Student: The target is dephospho-CoA kinase from the TACK group.

Target sequence: MSSRCPGKPIVLIVGLPGSGKDEASKTLEEALGYKIIRMSDLLIEEVERRGLSKTRESLRSVGIELRRERGASVIAKLAIEIIKRSPPPRCYVVNGIRNIEEIDEFKKEFGEDVVTIAILSSKWLRFIRTSLRKREGFDRGSYEEFLREDREEIETFHLGDALVYADHFLINEGCLEEFKWKLLSLVTG

Starting minibinder: MNVPKDILEILKDWMKNIIGEEVDEDDPDDVEMKLRYIKFYIKNSGGPSIRDKEALRKLREFFGL

A model of the two together, with the target as the first chain:
């Protein structure tokens, strides 16, 4: 009885850069003891295994190549193997889901133990958050560059599809404490 | 740079609770930079829907918006 997760065992987070997906993962870890799997870390490990530089270009090209060679859910399969090797209870938040095929792979493996939550914020707030983390000065060109990169990411990985495919949606535009409370309520039911 | 105390307190609150960042109030460059981001936010989005309307009015007046 006490060996169960505090809520849904497998929480999949979909979110654009700057939406608050890292804050969501941290909240689940700190409040509920969930372990975090970052999909980008699994991709980085594959790039390193290939002896390639960890540049944005290498990460993007390896990610595209892996998906073409092994299917769109290849990174999700790596994450699933990590979860299956761990001792119960298996309470995980998976940060950085990029496509519908990844969501389907988790649901195929874990069934009703999976919940998918989309984290949504306006491009204005996402720009501010990402820009401050990079310690870049504000100017008009920085926002235009953000939009161009943001669009490329969305189109390359079909992030919009994954966002609308989620089981639940959380808006992160008001108060971070309210966002955290709503997230915890969703996970614990 | 001379930032009124009430503006500085609103900045600290919004940065922490909307953006997730602290303000180094002893660093005038940090304060000015974060004020520019808040001005950008208000100008483009109209500001947060759940924050005190008085705070928004004060910021709009301060920024000349």

Tutor: All structures and binding effects here are computed, not measured, and may be mistaken.

Student: The first candidate is K16Q. The binder's Lys16, in helix 1, only grazes target Leu176.

Tutor: Predicted binding is essentially unchanged. Glutamine grazes Leu176 too, so the charge seems unimportant. The starting design remains the reference.

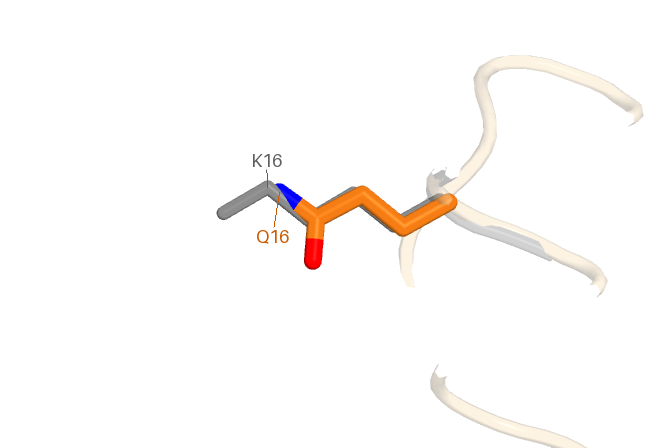
K16Q, with no target residue near enough to draw; close-ups show old side chains gray, new ones orange and target residues blue. The close-ups each come from a single predicted structure, whose polar contacts are dashed; only those that persist from model to model count as bonds in the text.

Student: What about N17I, K34A and Y37R? Asn17 hydrogen-bonds to target Leu176, backbone to backbone. In helix 2, Lys34 touches target Leu132, while Tyr37 contacts Ile128, Ser131, Leu132 and Phe138 and hydrogen-bonds to Ser131 and the Glu136 backbone.

Tutor: That brings a large predicted loss. No reliable pose emerges, so the new contacts are unknown and no single mutation can be blamed.

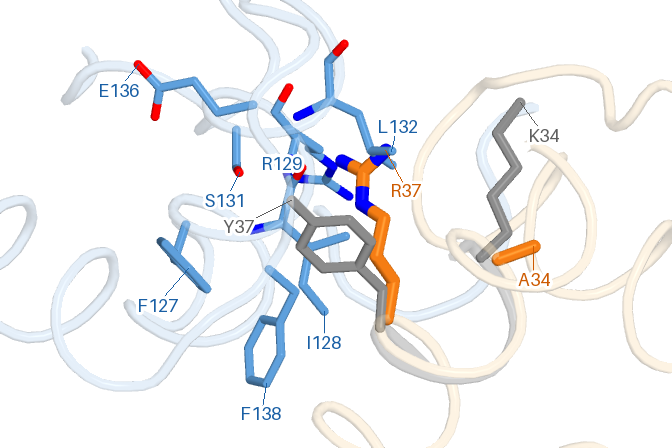
Y37R and K34A overlaid on the reference pose, near target Ile128, Ser131, Leu132 and Phe138.

Student: And S45F? Ser45, in helix 2, rests against target Trp124.

Tutor: It is predicted to bind much more weakly. Phenylalanine reaches target Trp124 and Tyr143, but binder Phe40 loses Tyr143 and Tyr41 loses Leu125. The ring probably crowds its neighbors.

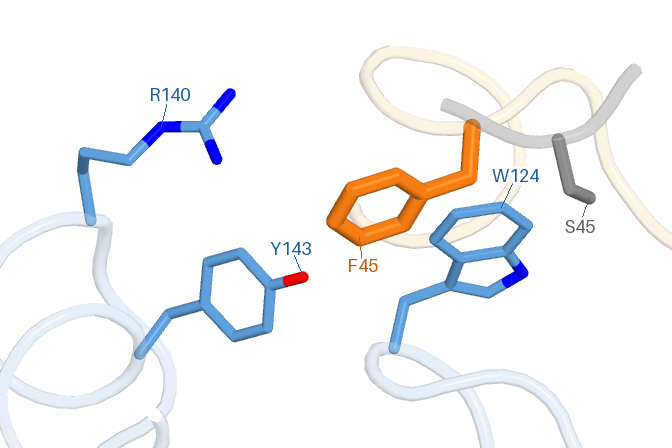
S45F beside target Trp124, Arg140 and Tyr143.

Student: Next come I18F, I19L and R51K. Ile18 touches target Leu125 and bonds through its backbone to Arg129, Ile19 touches Ile128, and loop residue Arg51 brushes Gly174 and Cys175.

Tutor: The predicted effect is negative. Phe18 trades its contacts for target Gly174 and Cys175, Leu19 adds Leu132, and Lys51 has no stable partner. Losing the Arg129 bond may contribute.

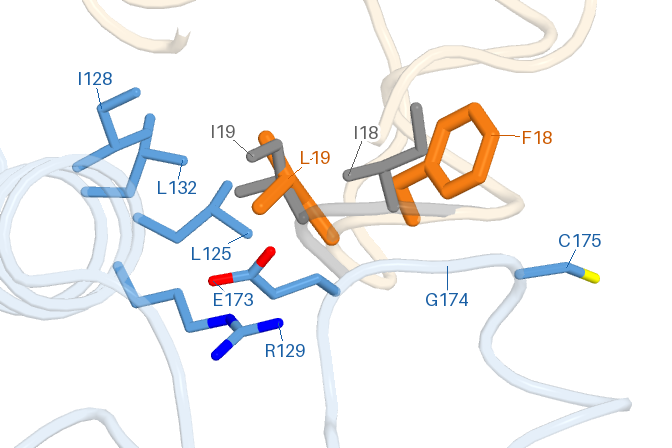
I18F and I19L near target Leu125, Ile128, Arg129 and Gly174.

Student: What does M33V do? Met33, in helix 2, skims target Leu132.

Tutor: Predicted binding stays about level. Valine makes no lasting contact, suggesting methionine contributes little here.

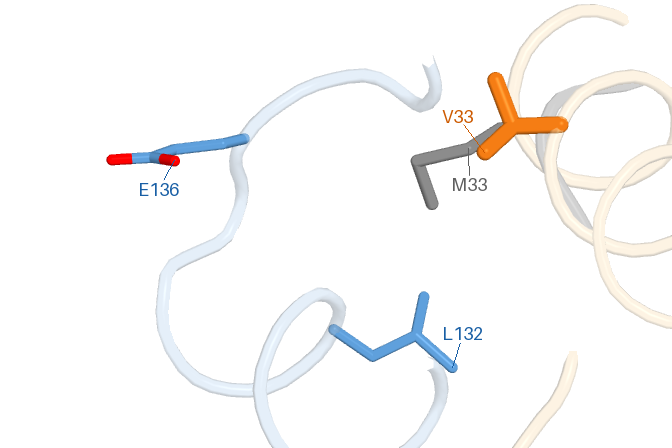
M33V near target Leu132 and Glu136.

Student: How about G20D, E21A and M33F? In the loop, Gly20 grazes target Leu176 and Glu21 lies against Leu132, which Met33 skims.

Tutor: Predicted binding is weaker. Phe33 meets target Arg135 and Asp20 meets Leu176, but Asp20 also nears the negative Glu23, and Ala21 hardly reaches Leu132. Repulsion and lost packing are both plausible causes.

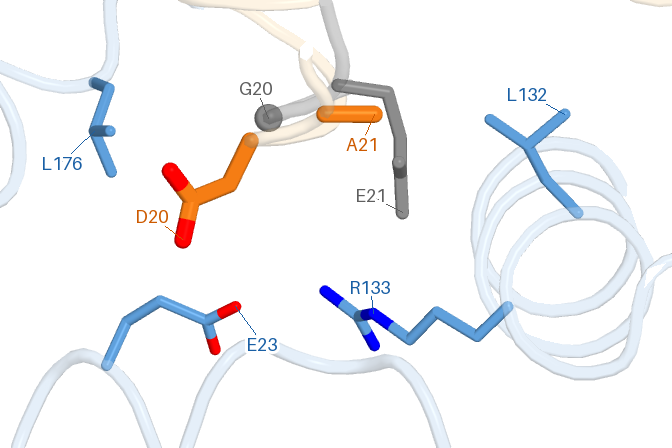
G20D and E21A near target Glu23, Leu132 and Leu176.

Student: And F40R? Phe40, in helix 2, nestles among target Trp124, Phe127, Ile128, Phe138 and Tyr143.

Tutor: The predicted loss is large. Of those five, arginine keeps only Phe138, adding a hydrogen bond to its backbone. A flexible, charged chain apparently cannot replace a ring in this aromatic cluster.

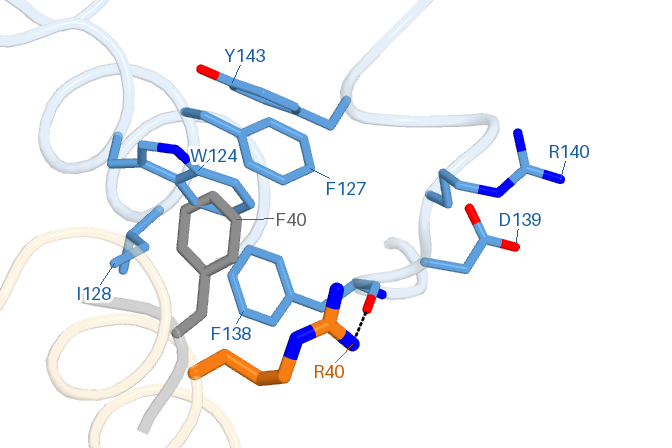
F40R among target Trp124, Phe127, Phe138 and Tyr143.

Student: Now I18W, E21F and Y37T, where the old residues touch target Leu125, Leu132 and the patch around Ser131, respectively.

Tutor: This candidate is predicted to bind more weakly. Trp18 adds target Glu173 and Gly174, and Phe21 adds Arg133, but Thr37 lacks tyrosine's hydrogen bonds and binder Phe40 loses Ile128 and Tyr143. Those losses may outweigh the additions.

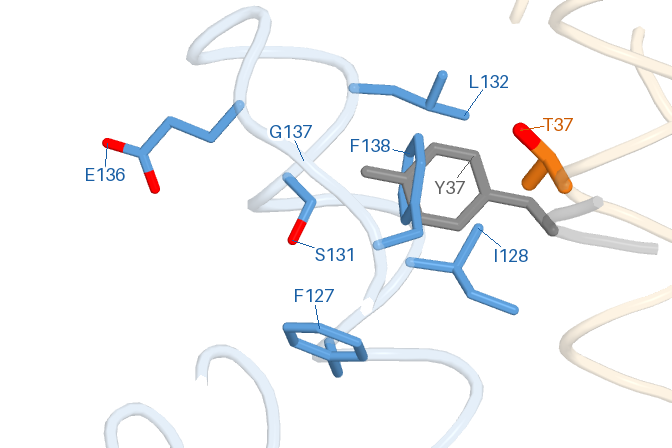
Y37T near target Ile128, Ser131, Leu132 and Phe138.

Student: What about I18Y, again replacing the isoleucine against target Leu125?

Tutor: It gives a predicted gain and becomes the reference. Tyr18 leaves Leu125 for target Gly174 and Cys175 while keeping the Arg129 bond. Binder Met15 gains Leu132 and Arg51 forms a salt bridge with Glu178, though Tyr37 loses its Ser131 bond. The benefit may come from this wider rearrangement.

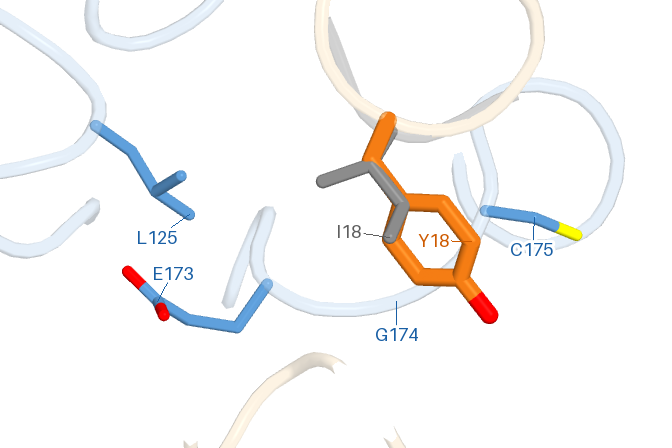
I18Y near target Leu125, Gly174 and Cys175.

Student: And N17L? Asn17 has that backbone bond to target Leu176.

Tutor: Predicted binding is far weaker. Leucine only brushes target Gly174, Cys175 and Leu176, and the bond disappears. Asparagine may support the local shape that backbone pairing requires.

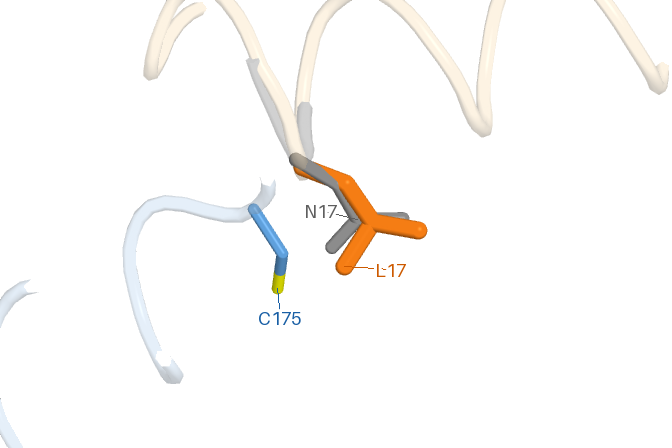
N17L beside target Cys175.

Student: Next are Y18N, K34Y and Y37L. Tyr18 touches target Gly174 and Cys175, Lys34 touches Leu132, and Tyr37 spans Phe127, Ile128, Ser131, Leu132 and Phe138.

Tutor: Together they produce a predicted loss. Asn18 hydrogen-bonds to the target's Gly174 backbone, but Tyr34 finds no steady partner and Leu37 misses Phe127 and Ser131. Reduced packing is a likely cause.

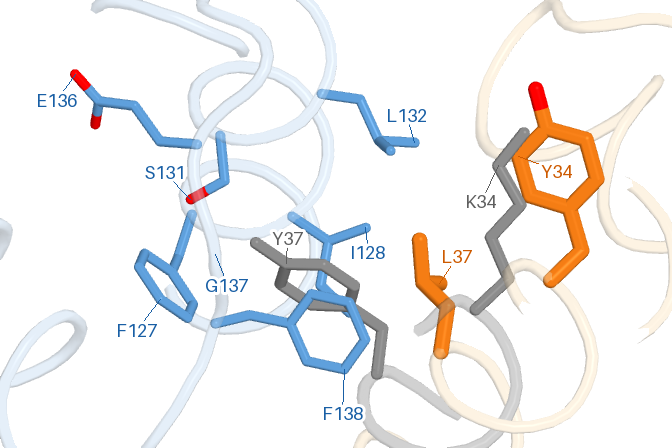
Y37L and K34Y near target Phe127, Ser131, Leu132 and Phe138.

Student: What of G20A, at the loop glycine grazing target Leu176?

Tutor: Its predicted effect is negative. Alanine has no stable contact, and binder Arg51 loses its salt bridge. The loop may need a backbone conformation that glycine adopts more easily.

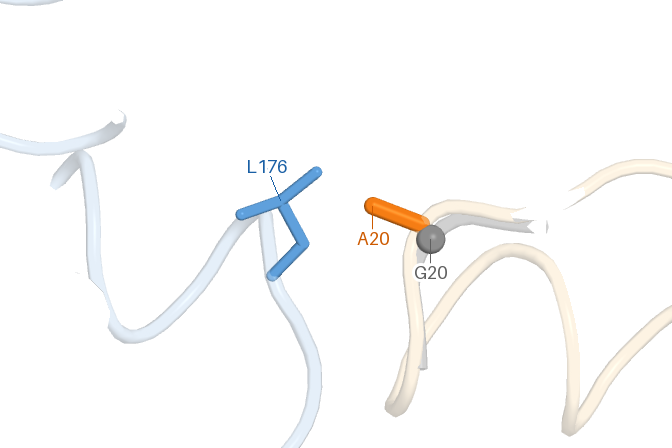
G20A near target Leu176.

Student: And E21V, where glutamate lies against target Leu132?

Tutor: It is predicted to bind more tightly and is the new reference. Valine keeps Leu132, while binder Trp14 gains Leu125 and Met33 gains Gly137. A nonpolar side chain probably suits leucine better than a charged one does.

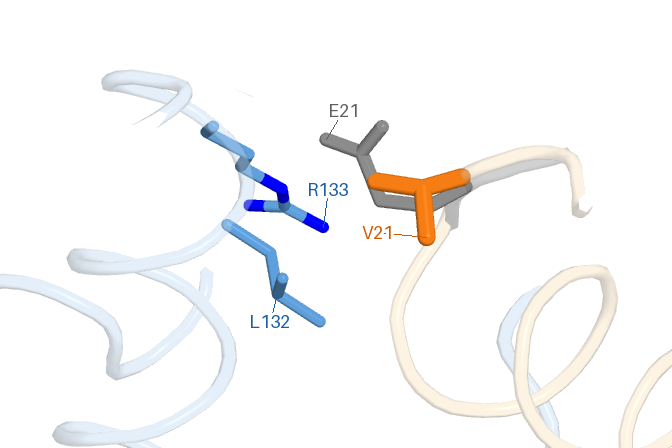
E21V beside target Leu132 and Arg133.

Student: What happens with Y18I, removing the ring from target Gly174 and Cys175?

Tutor: Predicted binding is weaker. Isoleucine returns to target Leu125, but binder Trp14 loses that residue and Arg51 loses Glu178. Tyrosine seems to support those contacts in this sequence.

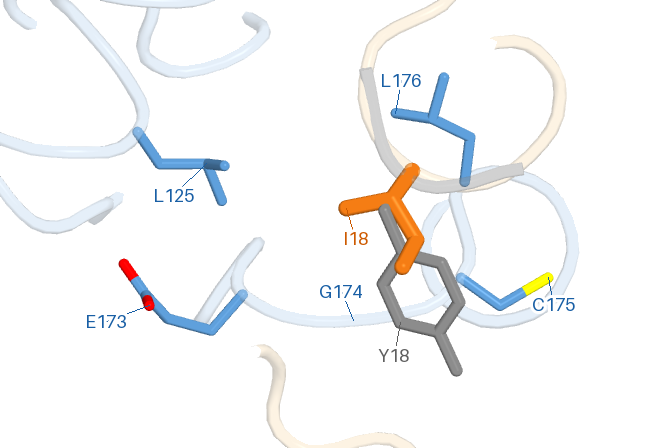
Y18I near target Leu125, Gly174 and Cys175.

Student: How about M15Q, K34N and Y41T? Met15 and Lys34 touch target Leu132, and Tyr41, in helix 2, covers Trp124, Leu125 and Ile128.

Tutor: There is a large predicted loss, with no trustworthy pose. Smaller or more polar residues may leave this hydrophobic surface uncovered, but their separate effects are unknown.

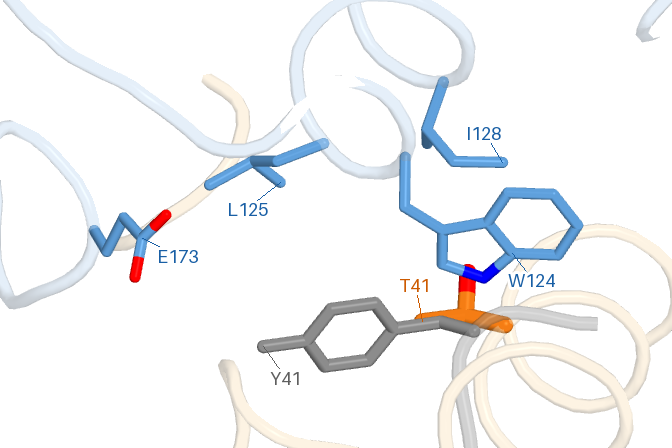
Y41T near target Trp124, Leu125, Ile128 and Glu173.

Student: Then D13S, K16R and Y18I? Asp13, in helix 1, has no steady contact, Lys16 grazes target Leu176, and Tyr18 touches Gly174 and Cys175.

Tutor: The predicted effect is positive, and all three enter the reference. Ile18 touches target Leu125 and Gly174, while binder Tyr41 and the Ser49 backbone hydrogen-bond to Glu173. Since Y18I alone was unfavorable, D13S, K16R or both presumably make the difference. Ser13 makes no steady contact and Arg16 only grazes Leu176, so their contacts don't explain how.

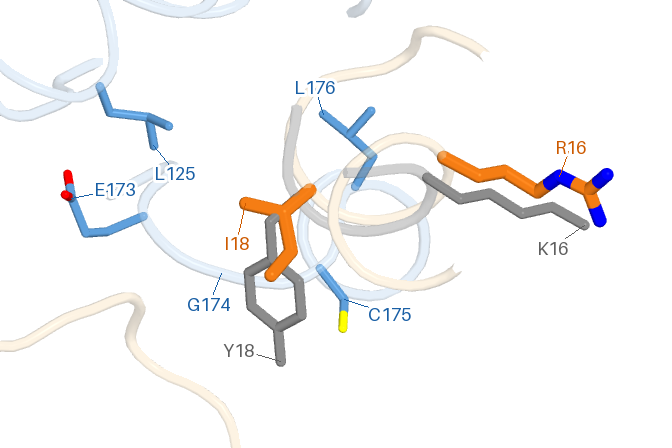
Y18I and K16R near target Leu125, Glu173, Gly174 and Leu176.

Student: And Y37R by itself? Tyr37 now contacts target Phe127, Ile128, Ser131, Leu132, Gly137 and Phe138, and bonds to the Glu136 and Gly137 backbones.

Tutor: It is predicted to bind much more weakly. Arginine hydrogen-bonds to target Ser131 but loses Phe127, Gly137 and both bonds to the backbone. Tyrosine's flat ring and hydroxyl probably fit this site together.

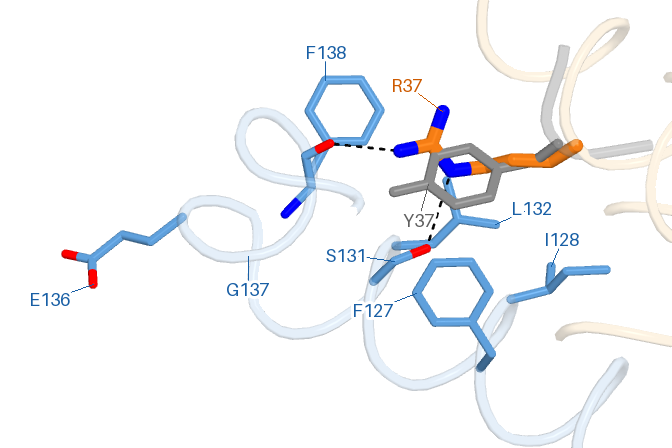
Y37R among target Phe127, Ser131, Glu136, Gly137 and Phe138.

Student: Which design comes out best overall?

Tutor: The one carrying D13S, K16R and E21V, with Ile18 restored. Its predicted binding is far stronger than the starting design's, and its modelled interface is confident.

Final sequence: MNVPKDILEILKSWMRNIIGVEVDEDDPDDVEMKLRYIKFYIKNSGGPSIRDKEALRKLREFFGL

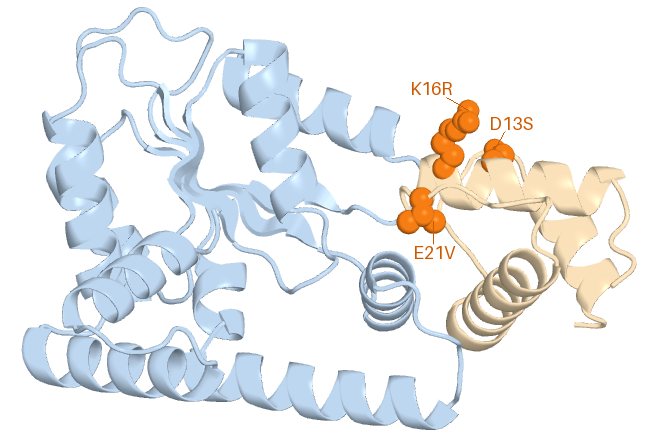
The final complex, target pale blue and binder pale orange, with side chains that differ from the start as orange spheres.

Student: So what does this target want from a binder?

Tutor: The predictions favor aromatic residues on binder helix 2: Phe40 in the cluster around target Trp124, Tyr37 against Leu132 and Phe138 with hydrogen bonds to the adjoining loop, and probably Tyr41 over Leu125 and Ile128. They also favor Asn17 pairing with the backbone of target Leu176, glycine at binder position 20 and valine at 21. Position 18 suits tyrosine or isoleucine depending on the surrounding sequence, and both keep the backbone bond to target Arg129. They disfavor arginine at 37 or 40, leucine at 17, a bulky ring at 45 and possibly a negative charge at 20.